# Side-chain swaps in an antibody against a DUF448 protein

The target is the DUF448 domain-containing protein from Desulfovibrio: MPRREDDAAPHVPMRMCVICRERRHKATLSRHVKDEQGNLIIDATMTRPGRGWYVCDRPECLTRFAKFRPGARRKGGKNV

The starting antibody Fv, with heavy (HC) and light (LC) chains each numbered sequentially, is: VH: QVQLVQSGAEVKKPGASVKVSCKASGYTFTESYMHWVRQAPGQGLEWIGEFLQGIDLKNYNEKFKSKATMTVDTSTNTAYMELSSLRSEDTAVYYCASFGTKEDEGVQEYWGQGTLVTVSS VL: DIQMTQSPSSLSASVGDRVTITCSASSSIEGLYWYQQKPGKAPKLLIYDTPRLTSGVPSRFSGSGSGTDYTFTISSLQPEDIATYYCQQWHNPTSTFGQGTKVEIK

Backbone model:
Amino acid sequence: MPRREDDAAPHVPMRMCVICRERRHKATLSRHVKDEQGNLIIDATMTRPGRGWYVCDRPECLTRFAKFRPGARRKGGKNV
Amino acid sequence: QVQLVQSGAEVKKPGASVKVSCKASGYTFTESYMHWVRQAPGQGLEWIGEFLQGIDLKNYNEKFKSKATMTVDTSTNTAYMELSSLRSEDTAVYYCASFGTKEDEGVQEYWGQGTLVTVSS
Amino acid sequence: DIQMTQSPSSLSASVGDRVTITCSASSSIEGLYWYQQKPGKAPKLLIYDTPRLTSGVPSRFSGSGSGTDYTFTISSLQPEDIATYYCQQWHNPTSTFGQGTKVEIK
Repeated sequence: MPRREDDAAPHVPMRMCVICRERRHKATLSRHVKDEQGNLIIDATMTRPGRGWYVCDRPECLTRFAKFRPGARRKGGKNV
Repeated sequence: QVQLVQSGAEVKKPGASVKVSCKASGYTFTESYMHWVRQAPGQGLEWIGEFLQGIDLKNYNEKFKSKATMTVDTSTNTAYMELSSLRSEDTAVYYCASFGTKEDEGVQEYWGQGTLVTVSS
Repeated sequence: DIQMTQSPSSLSASVGDRVTITCSASSSIEGLYWYQQKPGKAPKLLIYDTPRLTSGVPSRFSGSGSGTDYTFTISSLQPEDIATYYCQQWHNPTSTFGQGTKVEIK
């Protein structure tokens, strides 16, 4: 059992998909950040400053993530 | 260095509400989930729900959707869980927990010390 | 919600024994978490995303499995391993703990 899951590859950072909660290599995830208006936008180059939200490429994760964009949420709803 | 410090024990009558707090220190809520878990005396762990900072993502155990409300006050770095319509079955220790990831290092977890809520007549 | 069935509910073993605890999920999941809890204390994460061992956890603890069936093993039970152990699935949108397994020394 390896001491660290990423020891077999050159120091690739791990991040958790905010939707499915699986840890994956950062390079396999889409990074999203908030712009000046508070809208979540894709950070394709992973160079934008600020808090990042990572989502994997599974369609169900991408679809659910879109519902959490600040301007798009329905008032008063609990997430399920 | 990271601490989650919870509010003190509460004694409540059936039908009342309680609001448990969980203050984080030494910790910036980035890419982390805040979870609430309860444990009735002599019983197992029961997941209540989770909150992900920054995008207002909340997931509740179906059992608790009408009983528990999770909120965060970012100015004080404090999470709250309010339980409504308390019943004797809600007597338990309530924990907050934070699960974050270090880059390259795996999951980092932190737990509060627990808050005993006793519901009795 | 995904149900977790944890077995056994309790066990008693001697120091040095191999201890095995199982968890079965009602539907397929992508990994399992294992916790140790001592009386009066908050749980401590031992295994995340089976089989990954949390930093600082002794190597006698291990986890294996995939899909619906998962196993937690203590290869050589030590006196300090007396505790209750819980599995947890953390698969979208909910999370569920197993019922717990109390481990005691004979």

All structures and binding effects here, however plausible, are computed rather than measured.

## The heavy-chain loops

Trial 1 makes HC G54L and HC E105D in the starting design, which has no reliable pose to show earlier contacts. Predicted binding strength grows, and this variant becomes the template, the best design so far. HC Leu54 rests against target Leu40 and Trp53, and HC Asp105 forms a salt bridge with target Arg23. Either nonpolar burial or charge pairing could contribute. From here on, residues without a chain label are the target's.

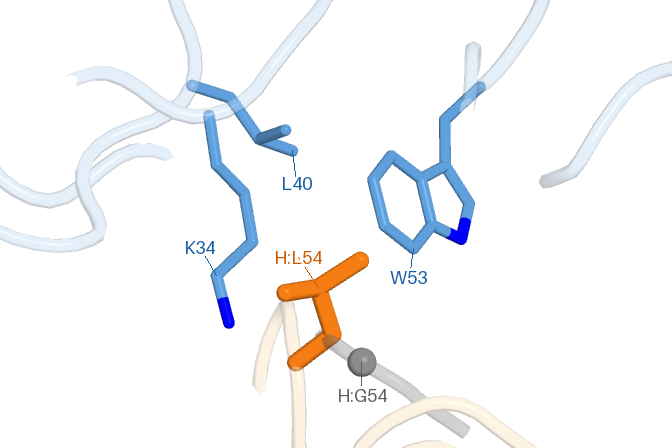
HC G54L, old side chain gray and new orange, with target Lys34, Leu40 and Trp53 in blue. The close-ups each come from a single predicted structure, whose polar contacts are dashed; the text counts only contacts that most of the models share.

Trial 2 tests HC T101Y and HC E103W. The threonine contacts Met16 and Arg51; the glutamate pairs with Arg31 and hydrogen-bonds to Arg15, Gly52 and Tyr54. Adding these swaps should make binding far weaker. No dependable pose remains, perhaps because two bulky rings fit this largely polar patch poorly.

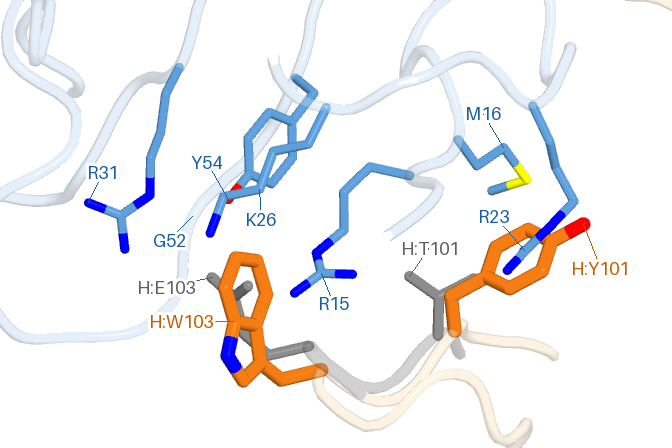
HC E103W and T101Y overlaid on the template pose, near Met16, Arg31 and Tyr54.

## CDR-L3 and the surrounding loops

Trial 3 combines HC Q53E with LC H91G, N92D and P93F. The glutamine has no stable partner, and the LC residues only graze the target around Arg21. The variant is predicted to outperform the template and replaces it. In a shifted pose, LC Phe93 lies against Ile19, Cys20, Arg58, Glu60, Cys61 and Arg64. LC Asp92 pairs with Arg58, though close to like-charged Glu22, and both new residues form backbone hydrogen bonds with Cys20. HC Glu53 and LC Gly91 make little contact. The better-seated loop plausibly outweighs several lost HC contacts.

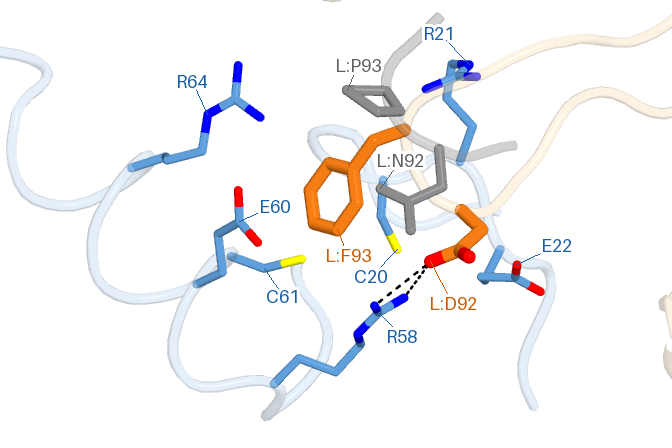
LC P93F and N92D with Cys20, Glu22, Arg58 and Arg64.

Trial 4 introduces HC E31R, L54V, N59L and D104Y. HC Glu31 pairs with Lys34 and Arg51, and HC Asp104 with Arg15. The leucine covers Leu40 and Trp53, while the asparagine hydrogen-bonds to Ile19 and Arg64. Computed binding strength shrinks sharply, and the complex cannot be placed reliably. Removing two acids and adding an arginine probably suits this basic surface badly.

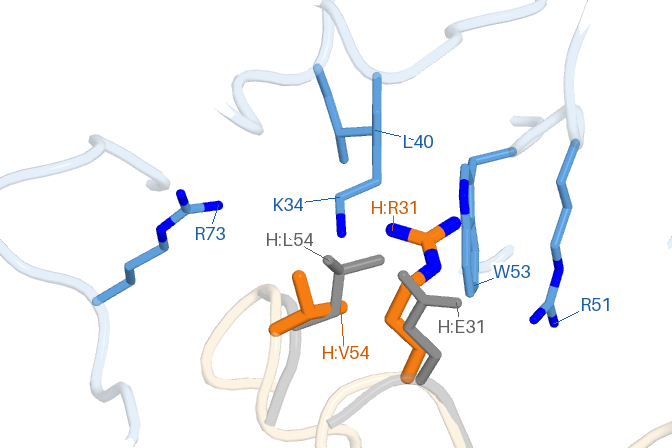
HC E31R and L54V overlaid on the template pose, near Lys34, Arg51 and Trp53.

Trial 5 makes HC N59Y and T101Y with LC D49G and G91L. The asparagine links Ile19 and Arg64, the aspartate pairs with Arg23, and the others touch lightly. These swaps should weaken binding. HC Tyr101 gains packing against Met16, but HC Tyr59 holds only Ile19, LC Gly49 loses Arg23, and LC Leu91 merely brushes Glu22. The missing polar bonds may explain the decline.

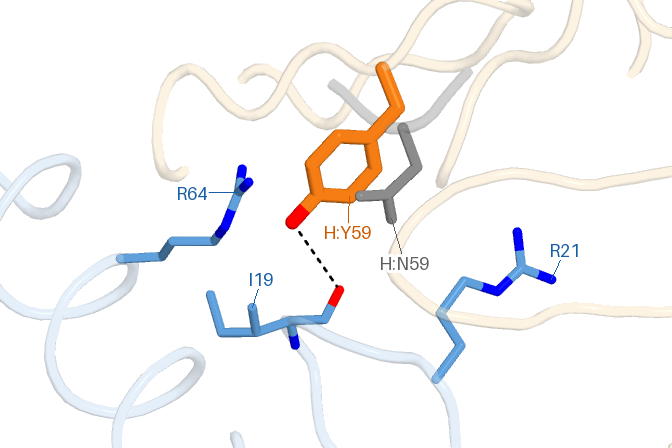
HC N59Y with Ile19, Arg21 and Arg64.

Trial 6 tests HC Y33D, L54N and L57I with LC G91N. The tyrosine contacts Met16, Arg21 and the Val18 backbone, the leucines cover Leu40, Trp53 and Ile19, and the glycine skims the surface. The variant performs far worse than the template in the prediction, with no credible pose. Small polar groups likely replace the aromatic and aliphatic packing poorly.

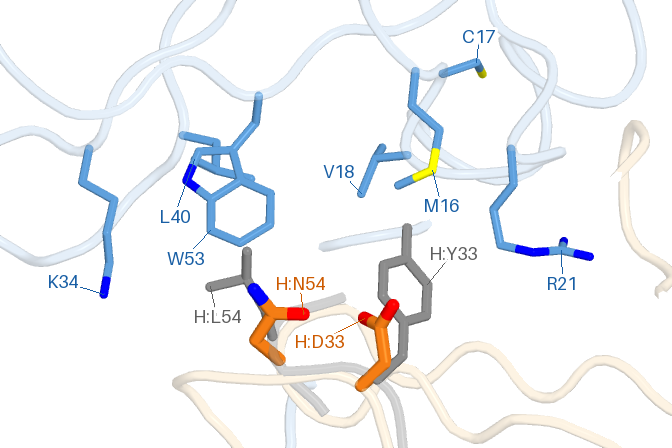
HC L54N and Y33D overlaid on the template pose, near Met16, Val18, Leu40 and Trp53.

## Contacts across both chains

Trial 7 pairs HC E31D with LC E30S. The HC glutamate contacts Lys34, Arg51 and Trp53; the LC glutamate lies against Met14 and Arg23. Modelled binding strength grows, and both swaps enter the template. HC Asp31 keeps Lys34 and Trp53 but gives up the Arg51 salt bridge. LC Ser30 hydrogen-bonds to Glu22 and the Arg23 backbone. Shorter side chains may fit better, and serine avoids placing an acid near Glu22.

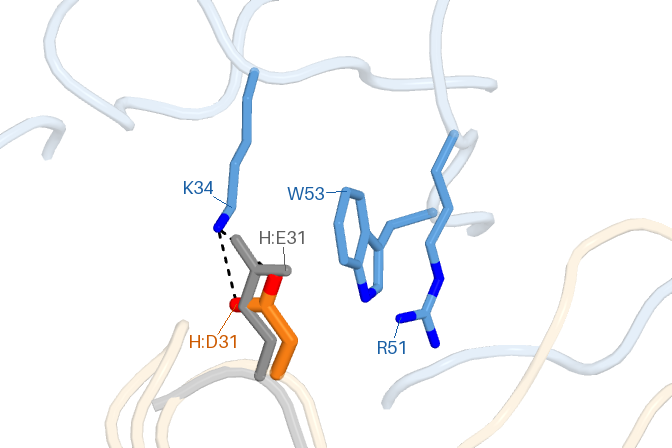
HC E31D with Lys34, Arg51 and Trp53.

Trial 8 makes LC T50I and F93I. The threonine has no lasting contact, whereas the phenylalanine spans the patch between Cys20 and Arg64. Adding the pair should make binding much weaker. LC Ile50 stays unengaged, LC Ile93 only grazes the patch, and contacts elsewhere loosen. A branched side chain probably cannot reproduce the ring's broad face.

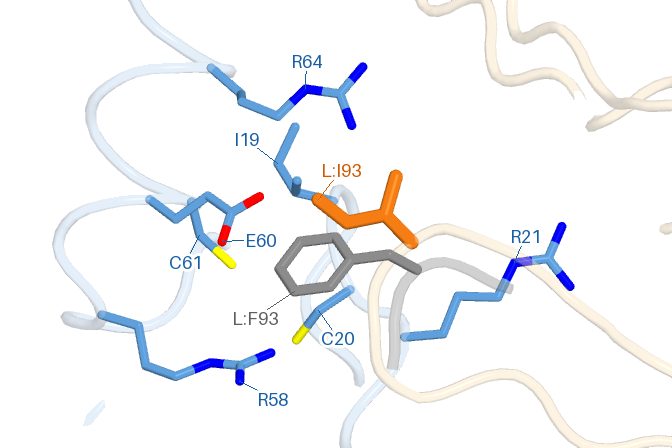
LC F93I with Ile19, Cys20, Glu60 and Arg64.

Trial 9 introduces HC L52I, where leucine brushes Val18, and LC R52Y, where arginine has no steady partner. The variant is expected to bind less well than the template. HC Ile52 now meets Trp53, HC Leu57 reaches Phe68, and LC Tyr52 remains free. These contacts do not explain the loss.

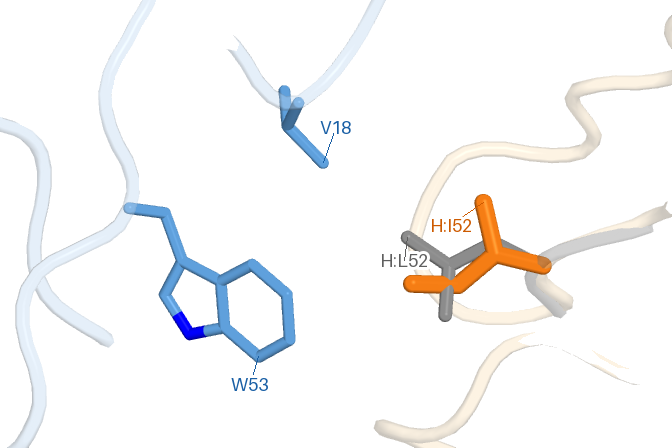
HC L52I with Val18 and Trp53.

Trial 10 combines HC I55L and D105N with LC D92Y and T94Y. The isoleucine covers Val18 and Phe68, HC Asp105 is by now unpaired, LC Asp92 pairs with Arg58, and the threonine backbone bonds to Arg21. Predicted binding strength shrinks. HC Leu55 trades Phe68 for Phe65, LC Tyr92 contacts Arg58 without a salt bridge, and the other two touch only lightly. Poorer engagement of Arg58 and Arg21 is a possible cause.

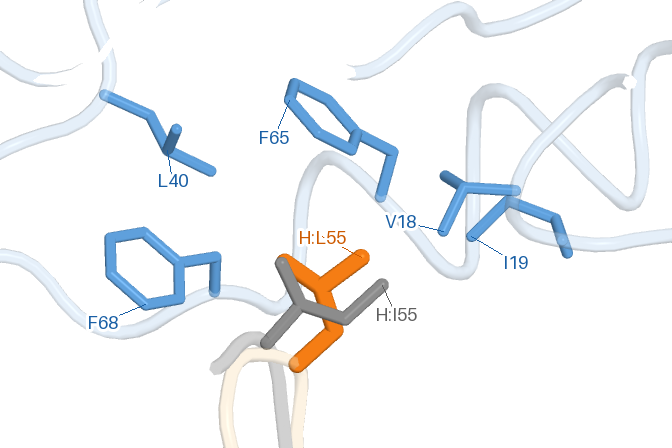
HC I55L with Val18, Phe65 and Phe68.

Trial 11 tests HC T101Q and D105W with LC S30I and F93V. The threonine backbone bonds to Arg51, the aspartate is free, the serine bonds to Glu22 and Arg23, and the phenylalanine covers the Cys20 patch. These swaps should weaken binding greatly. No trustworthy pose emerges, plausibly reflecting loss of both the ring and the serine hydroxyl.

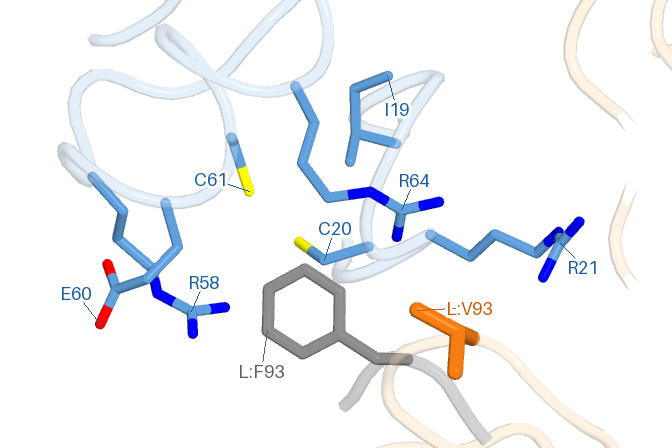
LC F93V with Ile19, Cys20, Arg58 and Arg64.

## CDR-H2 and its neighbours

Trial 12 makes HC L57N and G106F. The leucine rests on Ile19, and the glycine has no stable contact. The variant is predicted to outperform the template and takes its place. HC Asn57 still lies against Ile19 and adds hydrogen bonds to its backbone and to Arg64, so an amide appears to suit this site. The pose shifts, bringing HC Ser32 to Arg51 and HC Ile55 to Phe65. HC Phe106 finds no partner, although an indirect contribution is possible.

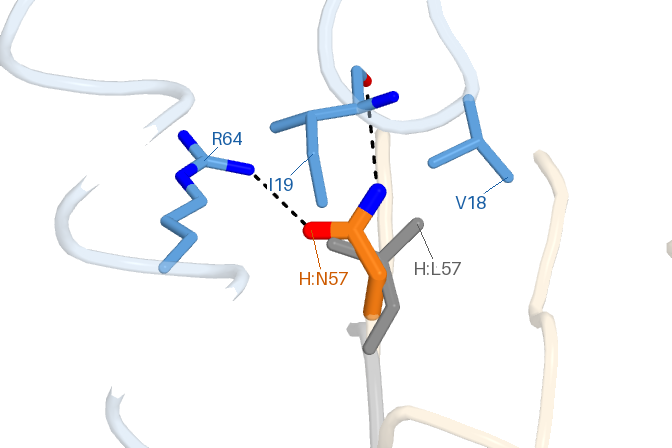
HC L57N with Val18, Ile19 and Arg64.

Trial 13 pairs HC S32L with HC D105Q. The serine hydrogen-bonds to Arg51, while the aspartate is unengaged. Computed binding strength shrinks. The pose moves, HC Leu32 only skims Arg51, and HC Gln105 stays free. The lost hydrogen bond may count for more than the contacts HC Glu103 regains with Gly52 and Tyr54.

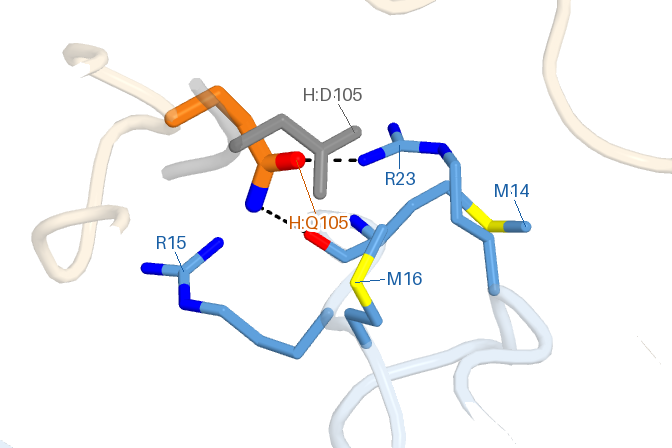
HC D105Q with Arg15, Met16 and Arg23.

Trial 14 introduces HC S32T, E50I and D56I with LC F93R. The old residues respectively bond to Arg51, pair with Arg21, lean on Phe68 and cover the Cys20 patch. Adding these swaps should make binding far weaker. The model finds no convincing pose, perhaps because a salt bridge disappears while a positive charge arrives beside Arg58 and Arg64.

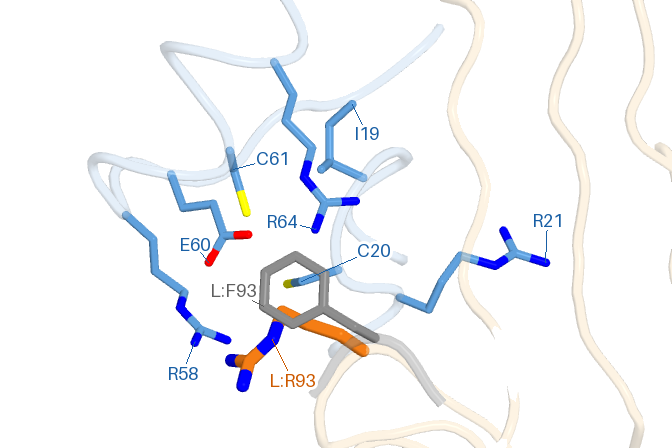
LC F93R overlaid on the template pose, near Cys20, Arg58 and Arg64.

Trial 15 tests HC Y33N and E103D. The tyrosine lies against Val18 and Arg21 and bonds to the Val18 backbone; the glutamate now just brushes Gly50. The variant's predicted performance falls far below the template's. In a shifted pose, HC Asn33 bonds to Arg21 but misses Val18, and HC Asp103 remains marginal. Asparagine probably lacks the reach to span both residues.

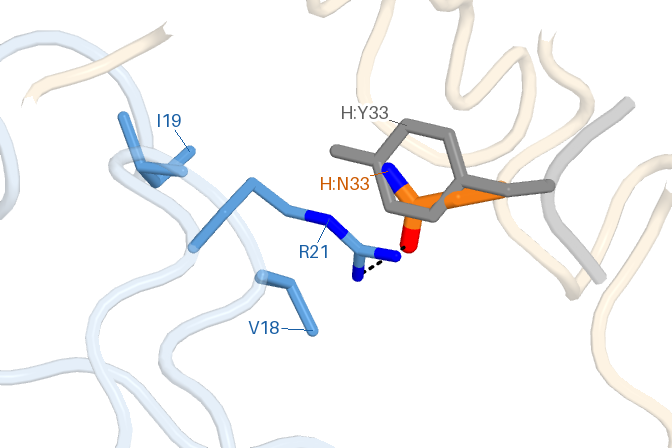
HC Y33N with Val18, Ile19 and Arg21.

Trial 16 makes HC E50A and D56T, replacing the acids that pair with Arg21 and rest on Phe68. Modelled binding strength drops steeply, leaving no reliable pose. As in trial 14, the missing Arg21 salt bridge is a likely factor, but the two positions are never changed separately.

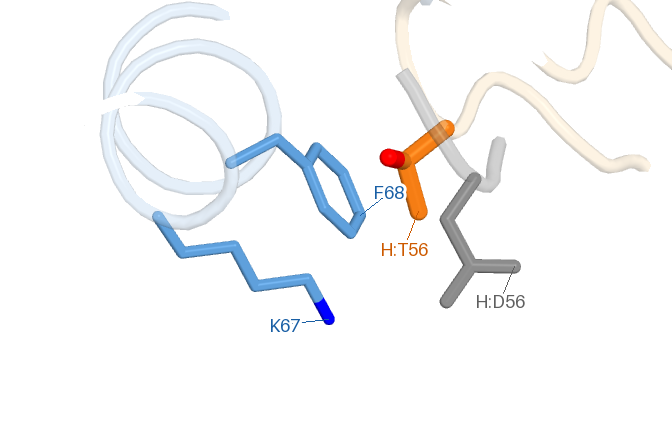
HC D56T overlaid on the template pose, near Lys67 and Phe68.

Trial 17 combines HC N57V and D105E. The asparagine bonds to Ile19 and Arg64, and the aspartate has no partner. These swaps should weaken binding. The pose shifts, HC Val57 only grazes Val18, Ile19 and Arg64, and HC Glu105 stays free. Valine cannot supply the amide's hydrogen bonds, which may explain the result.

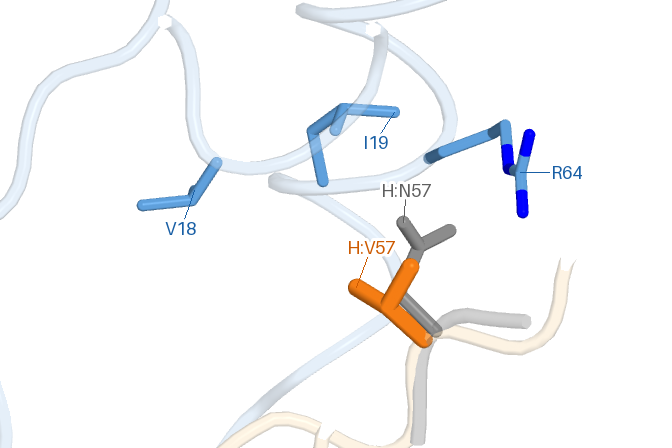
HC N57V with Val18, Ile19 and Arg64.

## The resulting interface

The best design comes from trial 12 and carries HC E31D, Q53E, G54L, L57N, E105D and G106F with LC E30S, H91G, N92D and P93F. It is predicted to bind far better than the start, through an interface modelled with moderate confidence.

Its sequence is: VH: QVQLVQSGAEVKKPGASVKVSCKASGYTFTDSYMHWVRQAPGQGLEWIGEFLELIDNKNYNEKFKSKATMTVDTSTNTAYMELSSLRSEDTAVYYCASFGTKEDDFVQEYWGQGTLVTVSS VL: DIQMTQSPSSLSASVGDRVTITCSASSSISGLYWYQQKPGKAPKLLIYDTPRLTSGVPSRFSGSGSGTDYTFTISSLQPEDIATYYCQQWGDFTSTFGQGTKVEIK

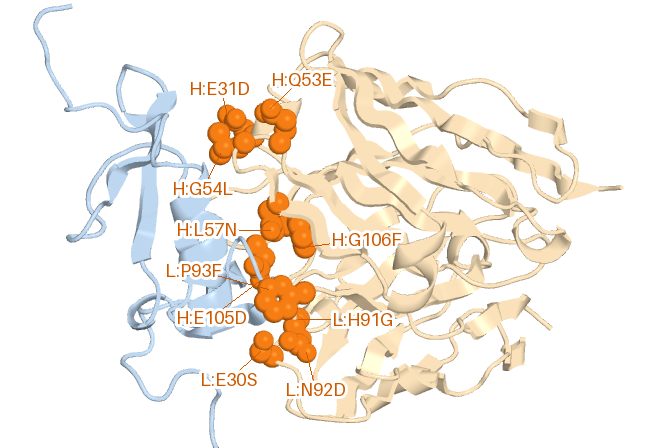
The final complex, target pale blue and binder pale orange, with side chains changed from the start as orange spheres.

The predictions favor acids facing this target's basic residues: HC Asp31 at Lys34, HC Glu50 at Arg21, HC Asp104 at Arg15, LC Asp49 at Arg23 and LC Asp92 at Arg58. They also favor aromatic rings at LC 93 and HC 33, against the stretch from Val18 to Arg21, and aliphatic side chains at HC 54 and 55, against Leu40, Trp53, Phe65 and Phe68. Compact hydrogen-bonding residues complete the interface, with asparagine at HC 57 and 59 and serine at HC 32 and LC 30.

Because every trial changes several residues, each preference is an inference. Taken together, the predictions argue against removing paired acids, shrinking the two rings, adding arginine beside basic target residues, or replacing hydrogen-bonding side chains with nonpolar ones.